# Designing an antibody Fv against YqfC

The target is sporulation protein YqfC from Eubacteriales, possibly just one domain of it.

Target: MKKKKLQEVKSTVSEMFDLPKEITLNMPKMNLIGNSQMMVENHRGIIEYTPDLIRVNSTTGVIRVRGNQLNLRNIAADDIMINGDIKSIEFI

Starting heavy chain (HC) and light chain (LC), each numbered sequentially: VH: QVQLVQSGGGVVQPGRSLKLSCLASGYTFTFYSMNWVKQRPGRGLEWIGRIVPLIGYTHYNQDFKDRFTISRDKSKNTLYLQMNSLRPEDTAVYYCARSRGSPFFDWGQGTLVTVSS VL: DIQMTQSPSTLSASVGDRVTITCKASENIYDYLSWYQQKPGKAPKLLIYGASSLETGVPSRFSGSGSGTDFTLTISSLQPDDFATYYCGQNYSVDATFGQGTKVEVK

In silico complex, binder last:
Amino acid sequence: MKKKKLQEVKSTVSEMFDLPKEITLNMPKMNLIGNSQMMVENHRGIIEYTPDLIRVNSTTGVIRVRGNQLNLRNIAADDIMINGDIKSIEFI
Amino acid sequence: QVQLVQSGGGVVQPGRSLKLSCLASGYTFTFYSMNWVKQRPGRGLEWIGRIVPLIGYTHYNQDFKDRFTISRDKSKNTLYLQMNSLRPEDTAVYYCARSRGSPFFDWGQGTLVTVSS
Amino acid sequence: DIQMTQSPSTLSASVGDRVTITCKASENIYDYLSWYQQKPGKAPKLLIYGASSLETGVPSRFSGSGSGTDFTLTISSLQPDDFATYYCGQNYSVDATFGQGTKVEVK
């Protein structure tokens, strides 16, 4: 979950309507369900994929997900779901 | 214990197509990403592209994306490189390689492709 | 693409020499740098991953150092089996790239 992105959306709504689509269309958007599922939208490529480590490129940098029994499900062209026991998420 | 056994090479005329194969064993095929790497005679290594076999996601080096296609058959634990519109500069040894963690840990033995008139 | 520049391109050495090969990345790759050894007619073999981690079965005379953009492979005492070509490679970015290679040959 990106708290900075959520704060920007809230700030925009309080002064204007919704955050402009052109700003959010290229940013990675991450949604977590507990520590078992992570949706990554607007990724820019899968760099590394193993059962304990997944690295995904994005416009804001590389997202590194560590865990156990990780796997992927392709949701759309630039959207993936990471399933498994997620231990950490790092931005590098 | 991990083995990548390559096949499908040979001598072909310019403008023709060729499909290379890489049979994987000794690990769960869908748990890791796979790569193709080109090496021209007397030259260095050049990465062609990557596939995530579980979902079929591919990403290519820009230089190859127009003529080369990476695919796999999960039921046969086999990785493929389809090479179209072959040119003399495509003459090279082609390697398949598995990524385990970060780098290319396991390499196939290489497949020679010769493109000549 | 991240360009990887190795030096030297060719190195003549004798058994027992300390050998140092450098690799420079055109931008920060953190520690996502690997070293490979290749002998004629053979596939590359991984020596070092994560800039400094020795792959299983690789002799301890091999070591790697560096981070960011500047990396070094060192062979502390060259053995006859070590005459080969060495490549660095990065997999930080979505497009993997290799250095042009360093041939270590008999002096």

Every structure and binding outcome here is computed, and nothing has been measured.

## LC Y to D at position 32, LC N to D at position 91

Does this pair of changes favour binding or disfavour it?

Result: Favours it, the prediction says. In CDR-L1, Y32 lies against target R55 and I92 and hydrogen-bonds to R64, whereas D32 forms salt bridges with both arginines. In CDR-L3, D91 keeps a backbone hydrogen bond to target R55 and adds a salt bridge. Charge pairing plausibly outweighs D91's closeness to the acidic target E48. This mutant becomes the parent sequence.

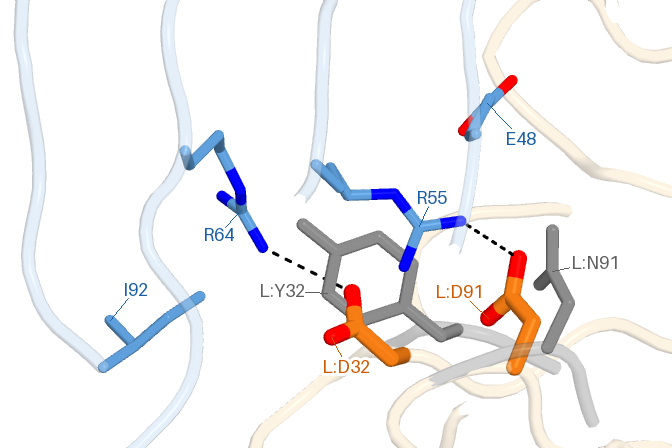
LC Y to D at position 32 and N to D at position 91, with old side chains gray, new ones orange, and target E48, R55, R64 and I92 blue. Each close-up shows one of several predicted models, with close polar atoms joined by dashes; the text follows the consensus of the predictions, so the two can differ.

## HC L to S at position 54, LC Y to L at position 92

Do these changes strengthen binding to the target?

Result: No, predicted binding gets much weaker. In CDR-H2, serine gives up most of L54's packing against target Y49. Leucine gains a backbone hydrogen bond to target R55, but loses LC Y92's packing on target V62 and I92 and its hydrogen bond to the I92 backbone. Both LC salt bridges to R55 also disappear.

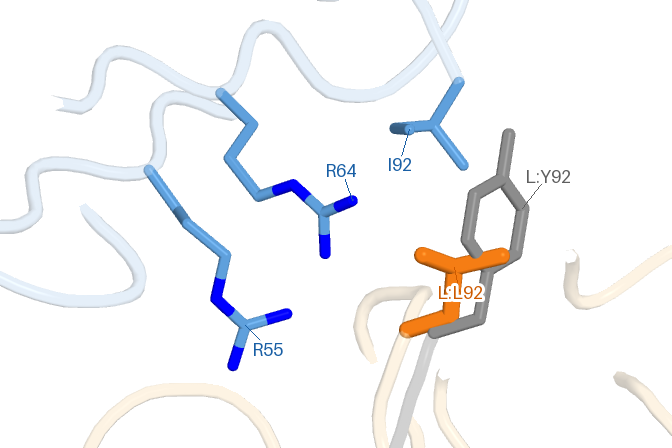
LC Y to L at position 92, old binder overlaid on the new pose, with target R55, R64 and I92.

## HC T to F at position 30, HC R to N at position 100

Is the effect on affinity positive, negative, or null?

Result: Strongly negative in the prediction, which finds no reliable pose. In the parent sequence, T30 in CDR-H1 only grazes target Y49, and R100 in CDR-H3 only grazes target E48 and T50. Such light contacts do not explain the loss.

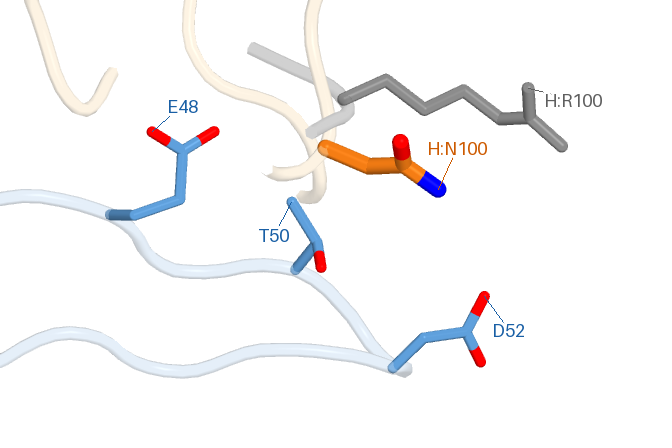
HC R to N at position 100, with target E48, T50 and D52.

## HC S to T at position 102, LC D to W at position 32

Do these changes favour binding or disfavour it?

Result: They are predicted to disfavour it heavily, leaving the pose uncertain. HC S102 normally makes a backbone hydrogen bond to target E48, which a branched threonine might disturb. Tryptophan cannot form LC D32's salt bridges with target R55 and R64, and may be too bulky there.

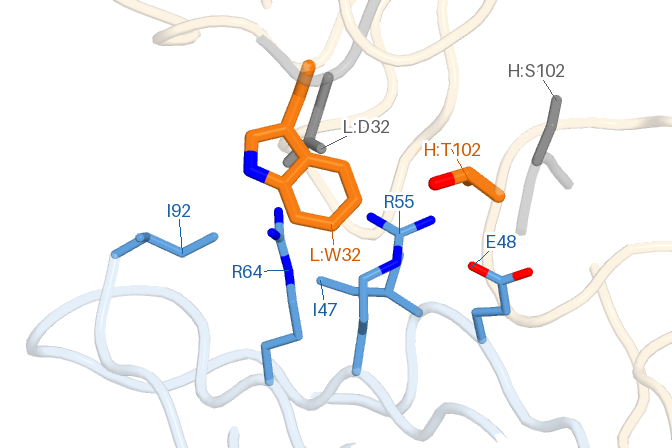
HC S to T at position 102 and LC D to W at position 32, overlaid on the parent's pose, with target E48, R55 and R64.

## HC F to R at position 31, HC S to D at position 33

Do these CDR-H1 changes strengthen binding?

Result: No, modelled binding is far weaker, with no dependable pose. In the parent sequence, F31 rests on target P51, while S33 packs against target Y49 and hydrogen-bonds to its backbone. Both sites now carry charges, and aspartate may be repelled by the neighbouring target E48.

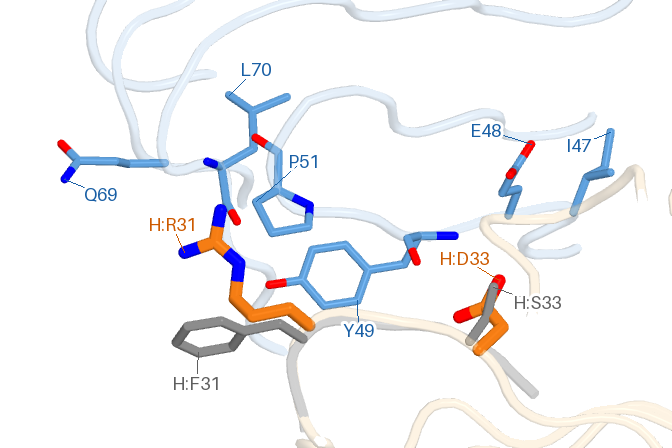
HC F to R at position 31 and S to D at position 33, overlaid on the parent's pose, with target E48, Y49 and P51.

## HC Y to I at position 32, V to K at position 52 and S to P at position 99; LC V to S at position 94

Is the effect of these four changes positive, negative, or null?

Result: Very negative for computed affinity, and no clear pose emerges. All four original residues provide packing: HC Y32 on target T50 and P51, HC V52 on I46 and Y49, HC S99 on E48, and LC V94 on G45, I47 and N57. Lysine and serine seem poor replacements for valines on largely nonpolar surfaces, though no single change can be blamed.

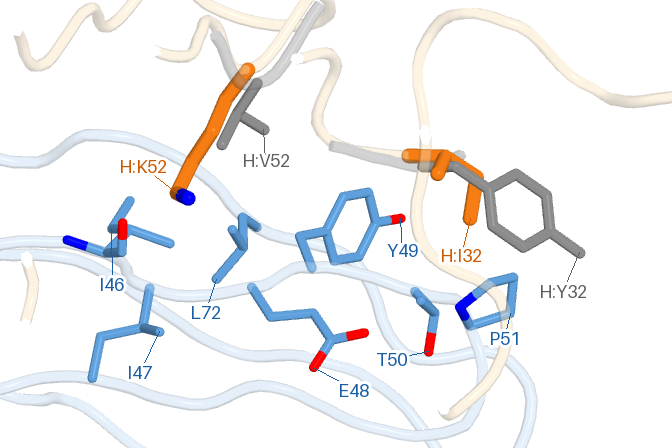
HC Y to I at position 32 and V to K at position 52, overlaid on the parent's pose, with target I46, Y49, T50 and P51.

## HC R to K at position 100 and G to S at position 101; LC S to N at position 53 and D to L at position 91

Does this combination favour binding or disfavour it?

Result: Disfavours it, according to the model. LC L91 trades the salt bridge to target R55 for packing on I47, and HC positions 101 and 102 lose their backbone hydrogen bonds to target E48. HC K100 remains peripheral, and LC position 53, in CDR-L2, has no lasting contact either way. The new packing, including HC I55 on target N74, apparently fails to compensate.

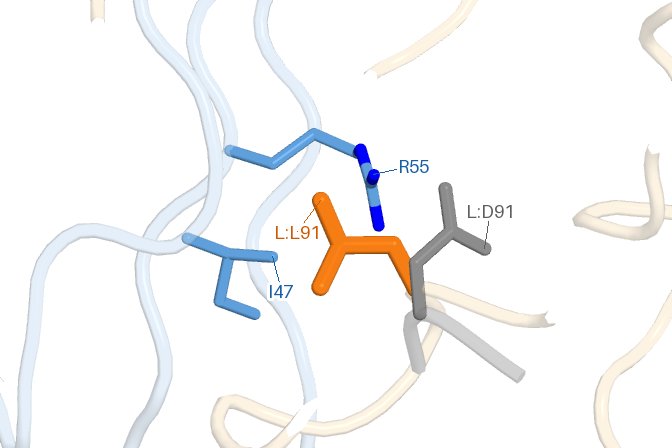
LC D to L at position 91, with target I47 and R55.

## HC S to M at position 99, LC S to Q at position 93

Do these changes strengthen binding?

Result: No, binding is expected to weaken. HC M99 packs on target E48 as serine does, and LC Q93 stays at the margin. However, HC S33 loses its packing and backbone pairing with target Y49, and HC Y32 leaves P51, while HC Y57 gains target H43. The larger side chains may push CDR-H1 out of place.

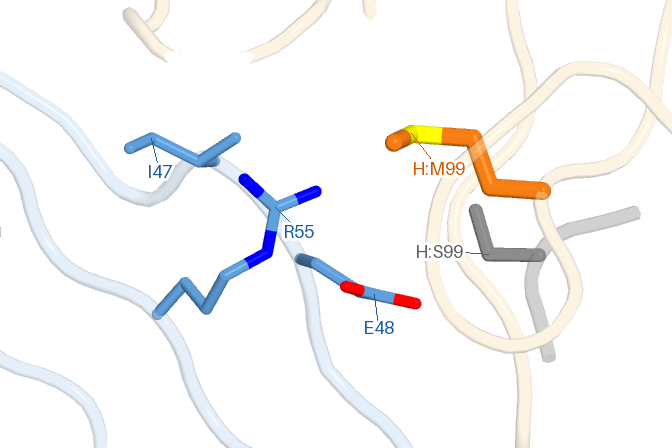
HC S to M at position 99, with target I47, E48 and R55.

## HC Y to I at position 32, V to F at position 52, S to N at position 99 and G to R at position 101

Is the effect on affinity positive, negative, or null?

Result: Sharply negative as modelled, without a trustworthy pose. Isoleucine removes the ring covering target T50 and P51, and phenylalanine may overfill valine's place against target I46 and Y49. The other two changes enlarge small CDR-H3 residues that touch target E48. Any of these could contribute.

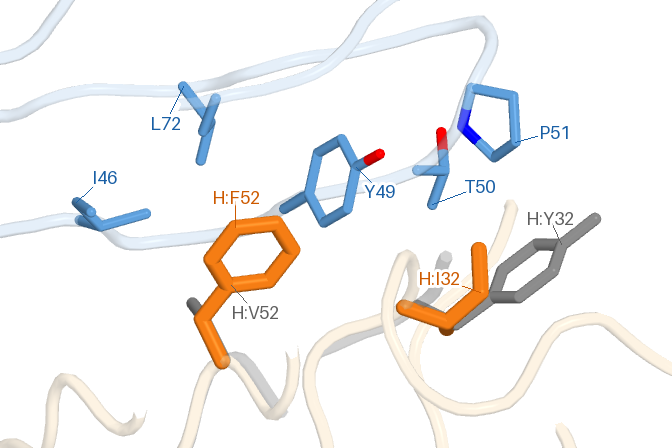
HC Y to I at position 32 and V to F at position 52, overlaid on the parent's pose, with target I46, Y49, T50 and P51.

## HC G to N at position 101 and S to A at position 102; LC D to G at position 32 and D to P at position 91

Do these changes favour binding or disfavour it?

Result: They favour it in the prediction. HC positions 101 and 102 lose their backbone hydrogen bonds to target E48, and HC P103 replaces S99 in packing against it. The salt bridges from LC positions 32 and 91 vanish, and G32 makes no stable contact. Yet LC P91 keeps the backbone hydrogen bond to target R55, LC Y92 regains one, and LC D31 pairs with target R64.

Proline may steady CDR-L3 while removing a negative charge near target E48, but the four changes share the credit. This mutant becomes the parent sequence.

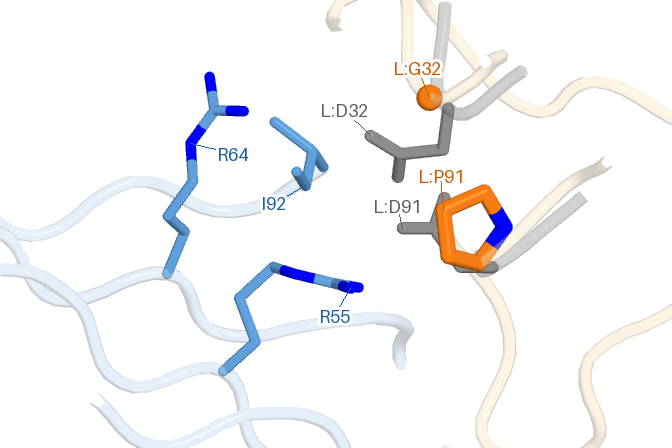
LC D to G at position 32 and D to P at position 91, with target R55, R64 and I92.

## HC V to I at position 52, S to Q at position 99 and P to V at position 103; LC P to D at position 91

Does this combination strengthen binding?

Result: No, computed binding falls steeply. HC I52 keeps valine's contacts with target I46 and Y49, HC Q99 hydrogen-bonds to the target I47 backbone, and LC D91 restores a salt bridge to target R55. But HC V103 loses proline's packing on target E48, HC S33 no longer packs on Y49, and LC D31 loses R64. Added polar contacts need not mean a better fit.

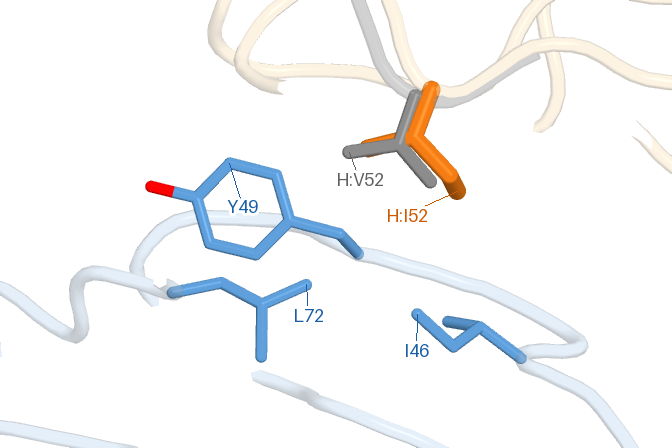
HC V to I at position 52, with target I46, Y49 and L72.

## HC S to D at position 33, LC Y to F at position 92

Is the effect positive, negative, or null?

Result: Strongly negative for predicted affinity, with the pose unresolved. Aspartate puts a like charge where HC S33 packs against target E48 and Y49. Phenylalanine keeps the ring of LC Y92 but lacks the hydroxyl that bonds to the target I92 backbone. Either could be costly.

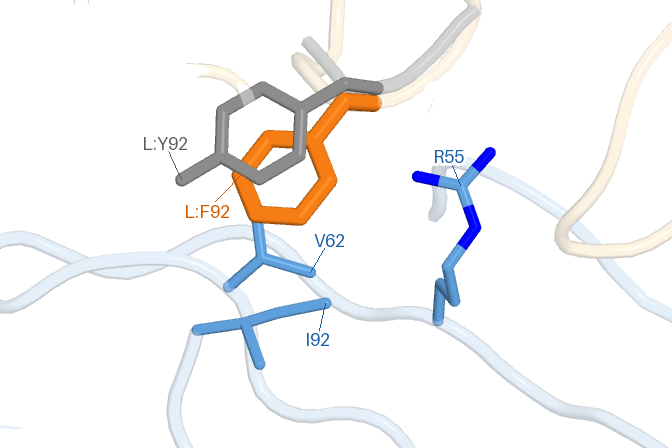
LC Y to F at position 92, overlaid on the parent's pose, with target R55, V62 and I92.

## HC F to D at position 31, HC R to P at position 50

Does this pair favour binding or disfavour it?

Result: Disfavours it, as modelled. HC D31 still touches target P51. In CDR-H2, however, proline cannot reproduce R50's hydrogen bonds to the backbone of target I46 and I47, and it hardly reaches I47. That is the likelier cause, although the salt bridge from LC D31 to target R64 also goes.

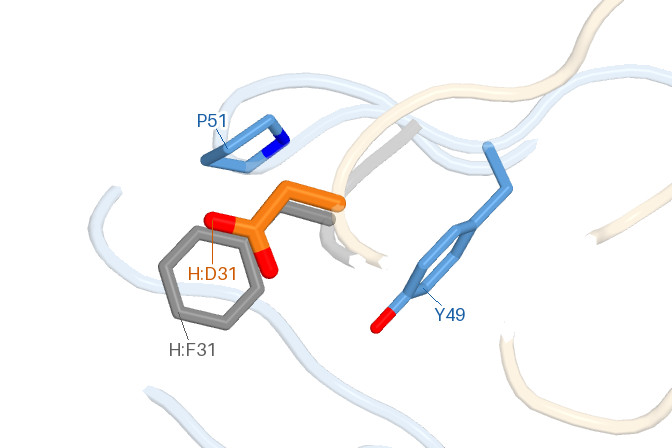
HC F to D at position 31, with target Y49 and P51.

## HC I to L at position 55, LC Y to D at position 92

Do these changes strengthen binding?

Result: No, predicted binding is much weaker and no pose is convincing. Leucine is a conservative replacement for HC I55, which packs on target L72. Aspartate looks more disruptive, replacing the LC ring against the hydrophobic target V62 and I92 with a short, charged group.

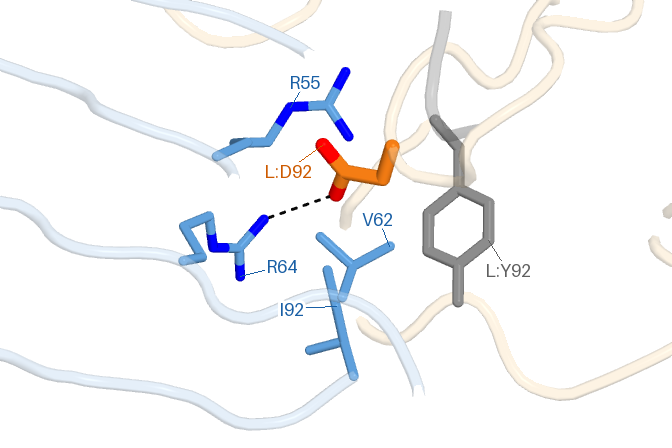
LC Y to D at position 92, with target R55, V62, R64 and I92.

## HC F to E at position 31, A to S at position 102 and P to E at position 103; LC P to D at position 91

Is the effect on affinity positive, negative, or null?

Result: Heavily negative by prediction, with no settled pose. HC position 31 loses its ring against target P51, while position 102 changes only modestly beside target E48. HC E103 and LC D91 replace the prolines contacting target E48 and R55. Both acids would lie near E48, so repulsion and looser loops are plausible causes.

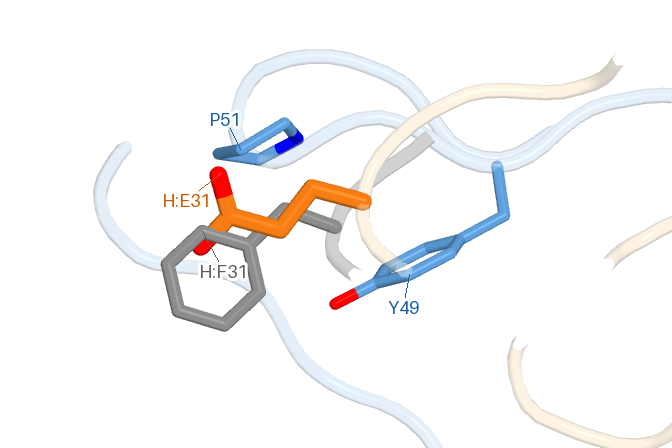
HC F to E at position 31, with target Y49 and P51.

## HC L to R at position 54, LC V to I at position 94

Do these changes favour binding or disfavour it?

Result: Neither, the prediction suggests. HC R54 retains leucine's packing on target Y49 and adds a hydrogen bond to the L72 backbone. LC I94 covers target G45, I47 and N57 just as valine does. Preserved packing probably explains the tolerance, and the parent sequence stays.

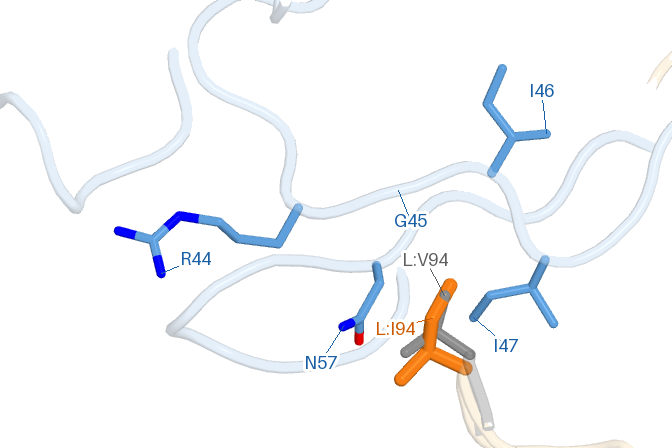
LC V to I at position 94, with target G45, I47 and N57.

## HC A to Q at position 102, LC P to L at position 91

Does this pair strengthen binding?

Result: No, expected binding drops sharply. HC Q102, like alanine, only brushes target E48. LC L91 keeps the backbone hydrogen bond to target R55 and adds packing on I47. However, HC S99 replaces P103 against target E48, and LC D31 loses target R64, suggesting that the extra bulk shifts the loops.

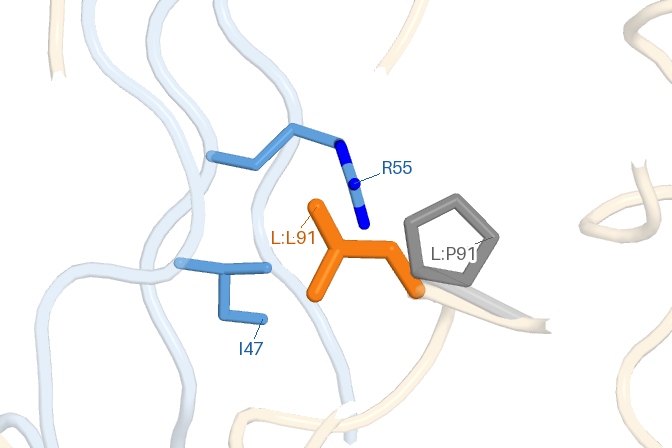
LC P to L at position 91, with target I47 and R55.

## HC Y to W at position 32 and S to T at position 33; LC Y to V at position 30 and Y to N at position 92

Is the effect positive, negative, or null?

Result: Strongly negative for modelled affinity. HC W32 keeps target T50 but loses P51, and HC T33 retains just its side-chain hydrogen bond to the target Y49 backbone. LC V30 still packs on target I92, whereas LC N92 gives up tyrosine's packing and hydrogen bonds. New contacts from HC L54 and N101 apparently cannot offset losses on both chains.

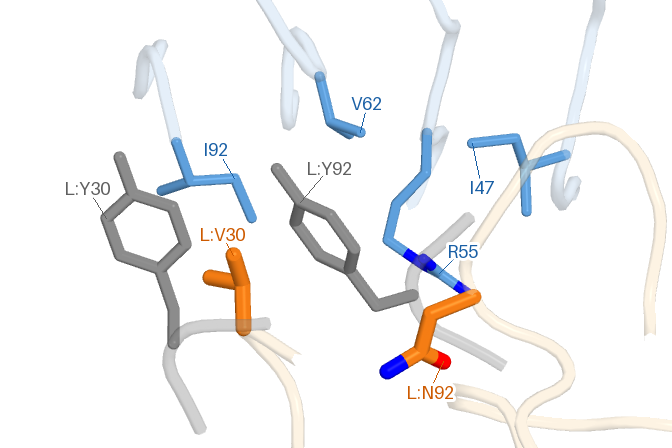
LC Y to V at position 30 and Y to N at position 92, with target I47, R55, V62 and I92.

## What does this target want from a binder?

The best design carries HC N101 and A102 with LC G32 and P91. It is predicted to bind far better than the starting design, with moderate confidence in the interface.

Final sequence: VH: QVQLVQSGGGVVQPGRSLKLSCLASGYTFTFYSMNWVKQRPGRGLEWIGRIVPLIGYTHYNQDFKDRFTISRDKSKNTLYLQMNSLRPEDTAVYYCARSRNAPFFDWGQGTLVTVSS VL: DIQMTQSPSTLSASVGDRVTITCKASENIYDGLSWYQQKPGKAPKLLIYGASSLETGVPSRFSGSGSGTDFTLTISSLQPDDFATYYCGQPYSVDATFGQGTKVEVK

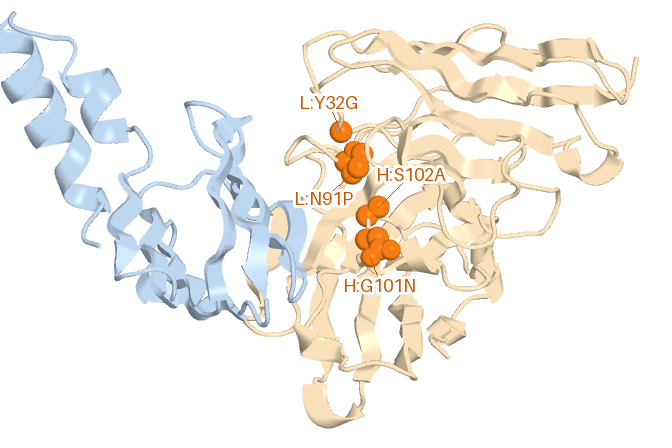
The final complex, with the target pale blue, the binder pale orange, and side chains that differ from the start as orange spheres.

Along target residues 45 to 51, the predictions favour close packing combined with hydrogen bonds to the backbone. They keep a small serine at HC position 33 against target Y49, and HC R50 and Y57 to bond with the main chain around I46. Aromatic HC F31 and Y32 cover target P51, compact HC V52 fits against I46 and Y49, and HC P103 rests on E48.

On the light chain, they favour tyrosine at position 92, whose ring and hydroxyl engage target V62 and I92. LC P91 and Y92 hold target R55 through their backbones, while LC D31 supplies a negative charge for R64. There is some latitude at HC position 54 and LC position 94, provided packing survives.

The predictions discourage acids at HC positions 33 and 103 near target E48, extra bulk at HC positions 52 and 99, and trading the overall fit for another salt bridge. Because every mutant combines changes, each of these preferences remains an inference.